The binder covered a mostly helical patch on a bacterial four helix bundle protein, where a run of glutamates lay beside tryptophans, tyrosines and a methionine. All structures and outcomes here were computed, and none was checked by experiment.

Target sequence: MEKNVKKELDTIKQMVLRWQKSYLGWARDDGGNDYLIEEFSEEISMYVSPLVRRLCENDFLTSFEHHEFMDSCYNQLNELHDLIKIKEAETKTKPKGIWA

Starting antibody Fv: VH: QVQLVESGGGVVRPGRSLRLSCAASGFTFSKHRMNWVRQAPGKGLEWVAYIRRVGNLKYYRDSVKGRFTISRDDSKNTLYLQMNSLRTEDTAVYYCAREVRVFPDGGPPQHAMDVWGLGTTVTVSS VL: DIVMTQSPLSLSVTPGEPASISCRSSQSHVHSDGKTYPDWYLQKPGHSPQLLIYLDSDRASGVPDRFSGSGSGTEYTLKISRVEAEDVGVYYCMQRWGEYITFGQGTKLEIK

Predicted starting complex, target first:
Amino acid sequence: MEKNVKKELDTIKQMVLRWQKSYLGWARDDGGNDYLIEEFSEEISMYVSPLVRRLCENDFLTSFEHHEFMDSCYNQLNELHDLIKIKEAETKTKPKGIWA
Amino acid sequence: QVQLVESGGGVVRPGRSLRLSCAASGFTFSKHRMNWVRQAPGKGLEWVAYIRRVGNLKYYRDSVKGRFTISRDDSKNTLYLQMNSLRTEDTAVYYCAREVRVFPDGGPPQHAMDVWGLGTTVTVSS
Amino acid sequence: DIVMTQSPLSLSVTPGEPASISCRSSQSHVHSDGKTYPDWYLQKPGHSPQLLIYLDSDRASGVPDRFSGSGSGTEYTLKISRVEAEDVGVYYCMQRWGEYITFGQGTKLEIK
Repeated sequence: MEKNVKKELDTIKQMVLRWQKSYLGWARDDGGNDYLIEEFSEEISMYVSPLVRRLCENDFLTSFEHHEFMDSCYNQLNELHDLIKIKEAETKTKPKGIWA
Repeated sequence: QVQLVESGGGVVRPGRSLRLSCAASGFTFSKHRMNWVRQAPGKGLEWVAYIRRVGNLKYYRDSVKGRFTISRDDSKNTLYLQMNSLRTEDTAVYYCAREVRVFPDGGPPQHAMDVWGLGTTVTVSS
Repeated sequence: DIVMTQSPLSLSVTPGEPASISCRSSQSHVHSDGKTYPDWYLQKPGHSPQLLIYLDSDRASGVPDRFSGSGSGTEYTLKISRVEAEDVGVYYCMQRWGEYITFGQGTKLEIK
């Protein structure tokens, strides 16, 4: 992988990480958060995936590098789902006004 | 060049149904979320429903949920609104509106309604 | 239950003078690492709405630079530095809230 292509992928990776943190920040403690997973999934599939696929089609990435990068992006989606579920579960296990 | 044209409005009695259409041209329809927004006579704008590109996900204002169905046919570049059990308070001009992705600094993409149709009038009266 | 409240509801301005329209949300949209991004729309008499400002402060294509948006927390402002006759119409703020979208009630701008 060439150095300038690696820089572009690192930039995309950092953008996806920033997106995940922003979506998590929008998550409500009381639920109604499924739309955040849908938003993030849509942006990965409709914006990130086409960019990375074009790099592979133009021989800047091998098929393995392409697959590995896209897996790392979708892992951020799975992580967001898990983090939201943890946030919601913590709210359910804390009795309101009973515990100090 | 980019154009949205609504049709299917009319005058009907309460309890009846209408189906609105919005024909899109001049852009790749399947890449955009789409909205219905209405405006009662002499009143402000009121969002009715929107539909995503992926997963056929649909969202409605509470007062129309269960009565209205938004849908799209990407092969025909057409957005639809099926309106059942119409009430007098549904009387309005109905606009379709395209969403475009907009990019904030440091945040995920957002959406704005950048192109609006001319509207089609629905009148529900006895 | 999210309400967008505009002030004033009506505004009469001498040509060449500035105008200011505010929009207040009933709840804070500010998150620890997320941002709230209202839009502004203009509906000229007899026309459909048009996008004016998006992402709080970005002008839509073809919108003159005399229009500017700003704000934070629950309070957002649209400013017109020099009102022109073509600016007549009703101005709406708009915000997305999870699964739904809410417009303000509108501010009618007229020329004195």

Numbering is sequential along each chain rather than by an antibody scheme. Binder residues carry VH or VL, and unprefixed residues belong to the target. Each design was made from, and compared with, the best one so far, called the parent sequence.

The first design changed K to D at position 31 of VH, in CDR-H1, where the lysine had no lasting contact with the target. Predicted binding was improved, and the edit was kept. The aspartate made no lasting contact either, but VH R101 now packed against E43 and VH H111 hydrogen bonded to it, while VL H31 left G25. The contacts did not show how the edit caused this.

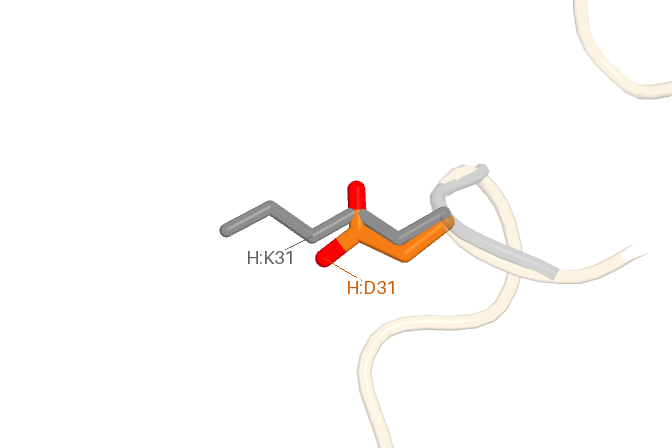
The K to D edit at VH 31, with no target residue near enough to draw; close-ups show old side chains in gray, new ones in orange and target residues in blue. These views use one predicted model apiece and draw its polar contacts as dashes; the discussion ignores those that don't recur across predictions.

Next came R to A at position 53 of VH, in CDR-H2, where the arginine lay against M46 in the parent sequence. This design ranked far better and became the parent sequence. The alanine's backbone hydrogen bonded to E42, and VH R33 gained packing on that glutamate. Removing a long side chain may have relieved crowding beside VH R33 and VH R52, which already paired with E42.

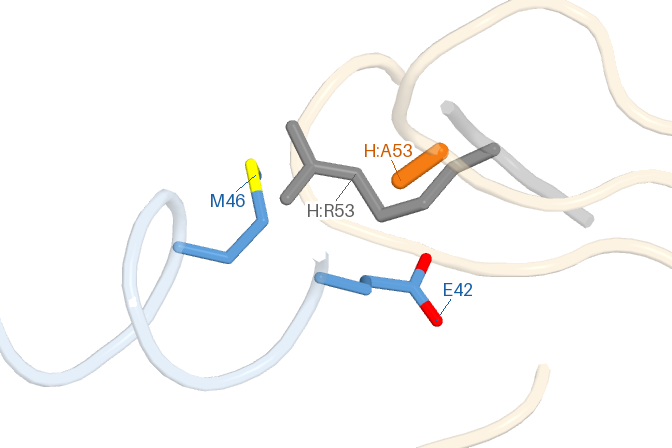
The R to A edit at VH 53, with target E42 and M46.

In CDR-L3, E to P at position 99 of VL replaced a glutamate that only grazed Y35. Predicted binding was essentially unchanged, so the parent sequence stayed. Proline packed against Y35, but the E42 contacts gained in the previous design disappeared, perhaps cancelling any benefit.

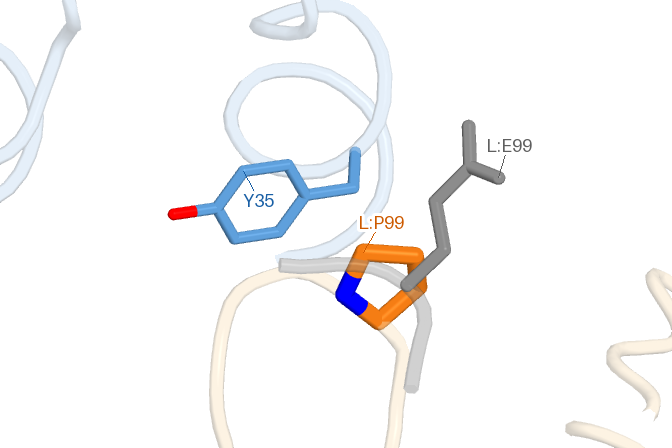
The E to P edit at VL 99, beside target Y35.

The edit Y to M at position 37 of VL, in CDR-L1, removed a tyrosine in faint contact with W26. The design ranked about the same and was not kept. Methionine found no consistent partner, suggesting that the tyrosine's contact had mattered little.

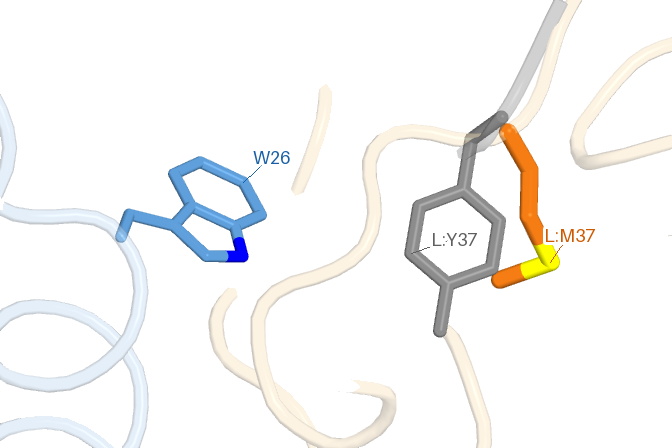
The Y to M edit at VL 37, with target W26.

One design combined three CDR-H3 edits in VH: R to K at position 101, F to Y at position 103 and G to S at position 106. The arginine had formed a salt bridge with E43 and packed against E43 and Y47, the phenylalanine had rested on Y47, and the glycine had brushed R18 and S22. Predicted affinity decreased sharply, and the edits were dropped. Lysine held on to E43 but lost Y47, tyrosine only skimmed those residues, and serine had no stable contact. Several contacts with E42 also went. A looser hold on Y47 was a plausible cause, though no single edit could be blamed.

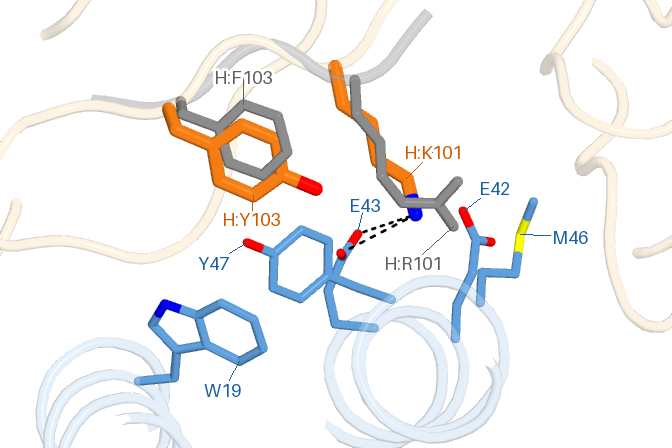
The edits R to K at VH 101 and F to Y at VH 103, with target W19, E42, E43, M46 and Y47.

Back in CDR-L1, H to I at position 29 of VL replaced a histidine that packed against W26. The ranking hardly moved, and the parent sequence was retained. Isoleucine did not engage the target, so this particular contact with W26 appeared dispensable.

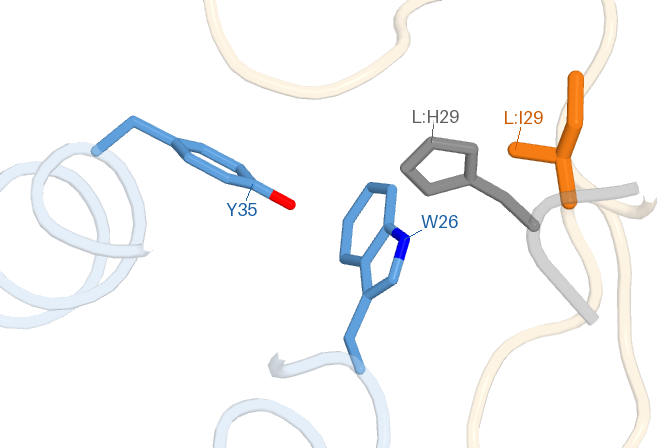
The H to I edit at VL 29, with target W26 and Y35.

Another design joined F to L at position 103 of VH with H to F at position 29 and E to L at position 99 of VL. The old residues had, respectively, packed against Y47, packed against W26 and grazed Y35. It was far inferior by the score and was set aside. VH L103 only just reached W19 and Y47, VL F29 had no persistent contact, and VL L99 settled against Y35. Other edits at those VL positions had been neutral, which pointed toward the missing VH ring without isolating it.

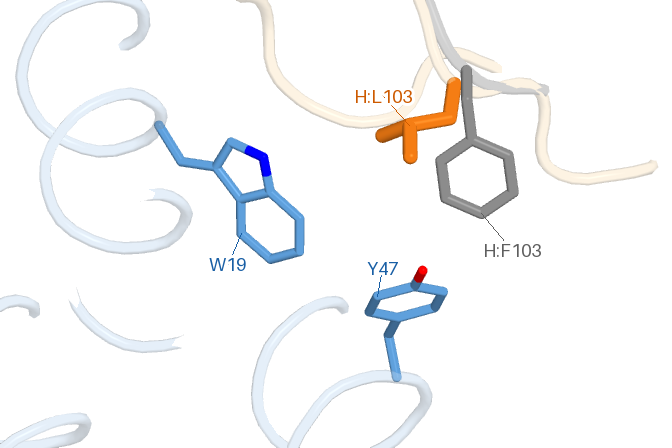
The F to L edit at VH 103, with target W19 and Y47.

The edit F to Y at position 103 of VH was then made alone, adding a hydroxyl to the ring that sat on Y47. Predicted binding was reduced, and phenylalanine stayed. Tyrosine still packed against Y47, and VH R101 gained contacts with E42 and M46, but E42 lost its packing with VH R33 and its hydrogen bond to the VH A53 backbone. The hydroxyl may have been awkward to accommodate, disturbing the arrangement nearby.

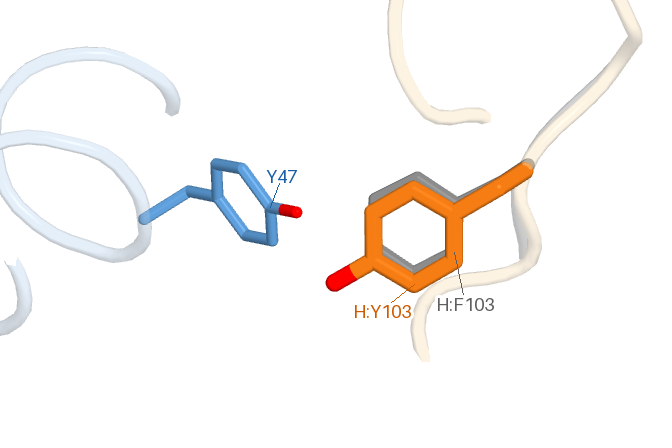
The F to Y edit at VH 103, beside target Y47.

The following design carried R to P at position 52 and R to T at position 101 of VH, plus G to L at position 98 of VL. VH R52 had formed salt bridges with E39 and E42, packed against them and E38, and hydrogen bonded to the Y35 backbone. VH R101 had engaged E43 and Y47, while VL G98 had scarcely met Y35. The design ranked far worse and was discarded. The binder shifted on the target, with proline only brushing E42 and threonine contacting Y47 but not E43. Leucine reached R28, Y35 and L36, but this probably could not repay the lost salt bridges.

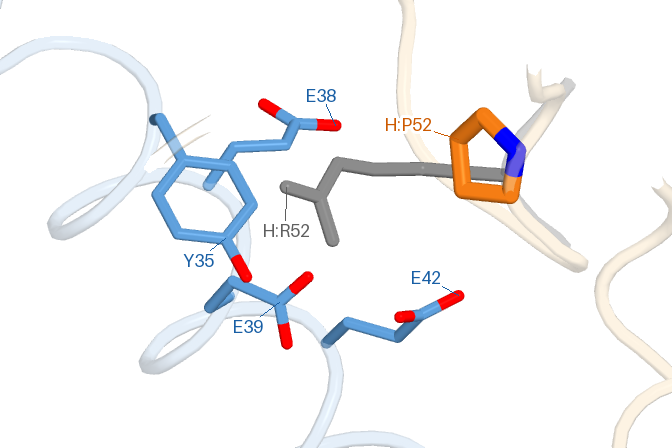
The R to P edit at VH 52, with target Y35, E38, E39 and E42.

Three VH edits came together in L to N at position 57, R to F at position 101 and P to V at position 109. Leucine had lain against E38, arginine against E43 and Y47, and proline against W19 and E43. A large decrease in predicted affinity left the parent sequence in place. Asparagine hydrogen bonded to E38, and phenylalanine preserved the packing without the E43 salt bridge. Valine contacted W19, S22 and Y23, but VH G107 lost its backbone hydrogen bond to W19, and VH P108 came off W19 and S22. The missing charge, a reshaped CDR-H3 or both could have been responsible.

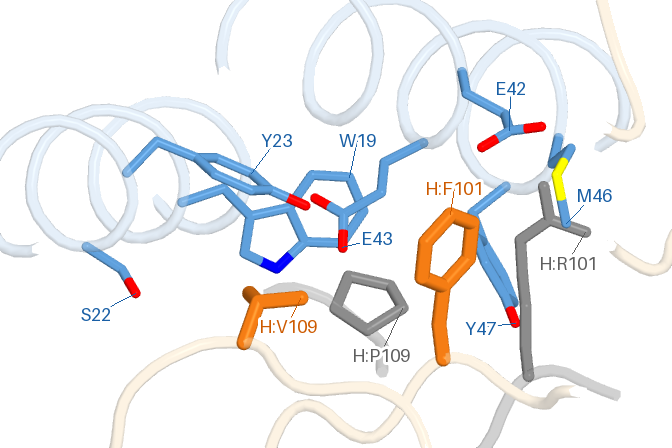
The edits R to F at VH 101 and P to V at VH 109, with target W19, S22, Y23, E42, E43, M46 and Y47.

Also in VH, L to S at position 57 was combined with P to S at position 104 and G to D at position 106. The leucine had packed against E38, the proline had no regular partner, and the glycine had lightly touched R18 and S22. Predicted binding was about unchanged, and this design was not carried forward. VH S57 hydrogen bonded to E38, VH S104 stayed clear of the target and VH D106 grazed S22. These positions seemed tolerant, although opposing effects could have cancelled.

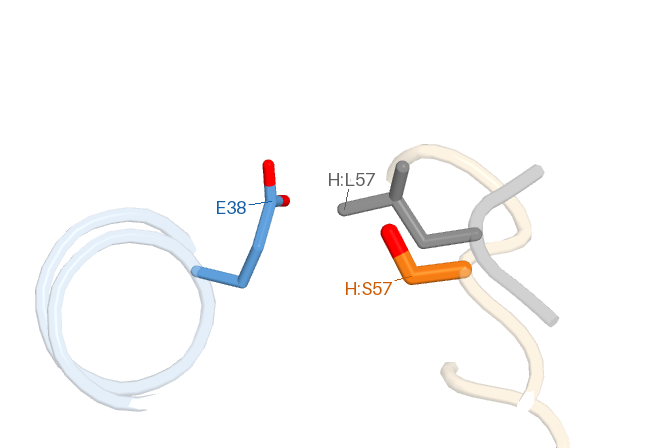
The L to S edit at VH 57, beside target E38.

With S to H at position 32 of VL, a serine at the fringe of G25 gave way to a ring. The design ranked level with the parent sequence, which was retained. Histidine packed against G25, but extra contact at this edge apparently added little.

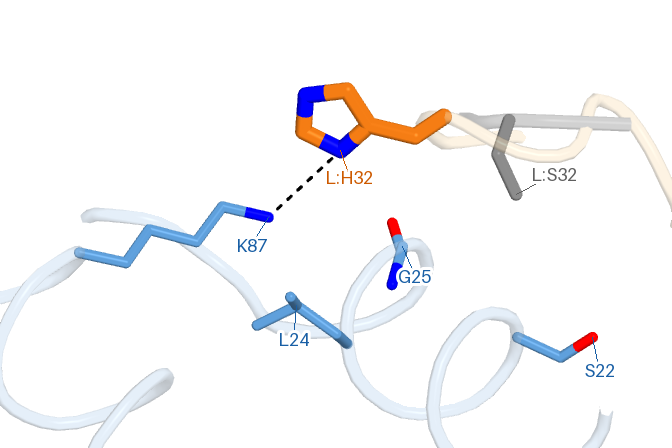
The S to H edit at VL 32, with target S22, L24, G25 and K87.

In CDR-H1, R to S at position 33 of VH replaced an arginine that formed salt bridges with E39 and E42 and packed against the latter. Predicted binding was greatly reduced, so arginine stayed. Serine hardly reached E42, VH R52 lost its packing on E38, and new VL contacts with S22 and Y35 did not compensate. This lone edit gave the clearest sign that the glutamates favored a long, positive side chain here.

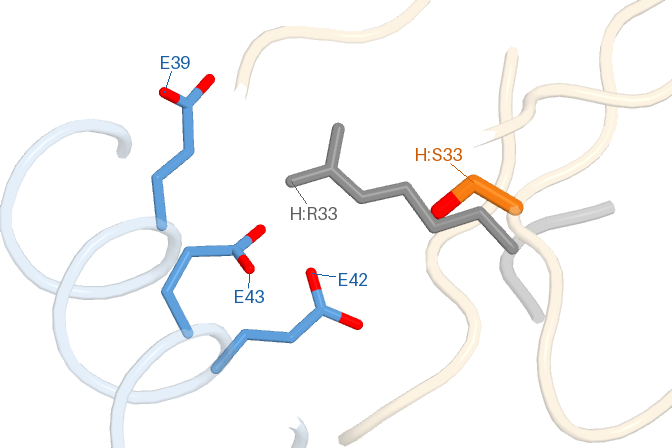
The R to S edit at VH 33, with target E39, E42 and E43.

A further design made R to H at position 33 and G to L at position 106 of VH, along with S to Y at position 32 of VL. The arginine had paired with E39 and E42, the glycine had skimmed R18 and S22, and the serine had skimmed G25. By the score it was far inferior, and none of it was kept. Histidine only grazed E42, leucine packed against R18 and tyrosine made no lasting contact. Being shorter than arginine and mostly neutral, histidine probably fell short for the same reason as serine at VH 33.

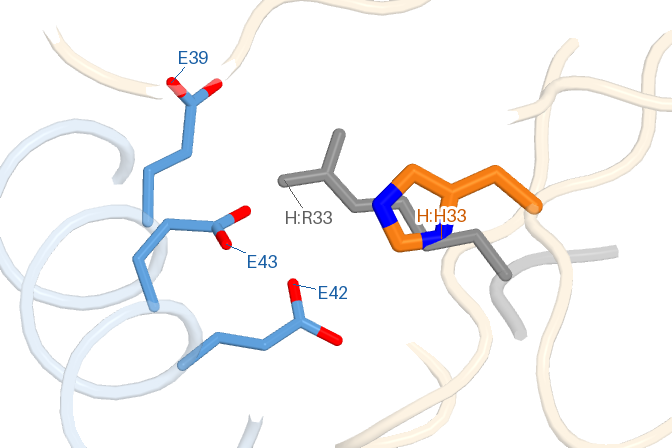
The R to H edit at VH 33, with target E39, E42 and E43.

Then A to P at position 53 and L to S at position 57 of VH were joined by G to E at position 98 of VL. The alanine's backbone had hydrogen bonded to E42, the leucine had rested on E38, and the glycine had brushed Y35. Predicted affinity increased, and all three edits were kept. Proline packed against E42 and M46, serine hydrogen bonded to E38 while VH Y59 stopped doing so, and glutamate formed a salt bridge with R28 and lay against Y35. VH R101 also gained a salt bridge with E42. Compact packing and the new charge pair at R28 were plausible contributors, but their shares could not be separated.

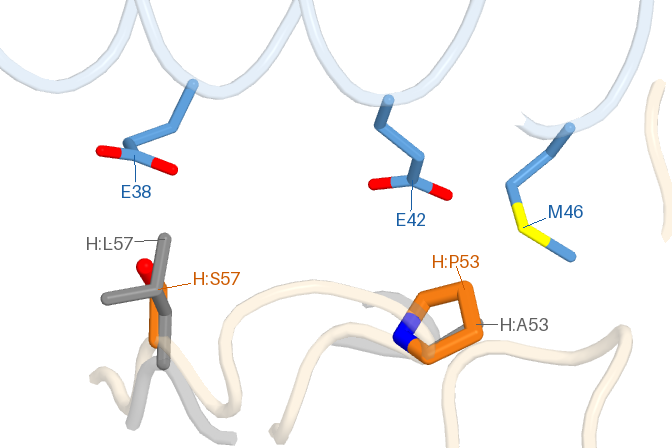
The edits A to P at VH 53 and L to S at VH 57, with target E38, E42 and M46.

That design was the best overall and ranked far better than the start, with a confidently predicted interface. It differed from the start by VH D31, which now packed against M46, and by VH P53, VH S57 and VL E98.

Its sequence: VH: QVQLVESGGGVVRPGRSLRLSCAASGFTFSDHRMNWVRQAPGKGLEWVAYIRPVGNSKYYRDSVKGRFTISRDDSKNTLYLQMNSLRTEDTAVYYCAREVRVFPDGGPPQHAMDVWGLGTTVTVSS VL: DIVMTQSPLSLSVTPGEPASISCRSSQSHVHSDGKTYPDWYLQKPGHSPQLLIYLDSDRASGVPDRFSGSGSGTEYTLKISRVEAEDVGVYYCMQRWEEYITFGQGTKLEIK

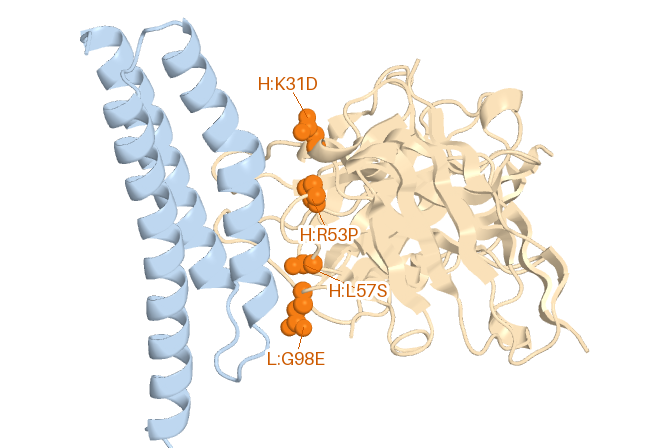
The whole final complex, with the target in pale blue, the binder in pale orange and side chains that differ from the start as orange spheres.

Overall, the predictions favored arginines facing the acidic helix: VH R33 and VH R52 at E39 and E42, and VH R101 at E42 and E43. Every design that replaced one ranked far worse, though only VH 33 was tested alone. More positive charge was not always useful, since VH 31 ranked better with aspartate than lysine, and VH 53 did better with a compact residue than with arginine.

Around that core, the predictions favored phenylalanine at VH 103 against Y47. The best design also kept VH G107, VH P108 and VH P109 against the W19 patch and VL H31 on W26, and it offered a small hydrogen bonding side chain to E38 from VH 57 and an acid to R28 from VL 98. Single edits at VL 29, 32, 37 and 99 made little difference. The changes to avoid, by these predictions, were shortening or neutralizing the three core arginines, putting arginine back at VH 53, and altering the ring at VH 103, even by one hydroxyl.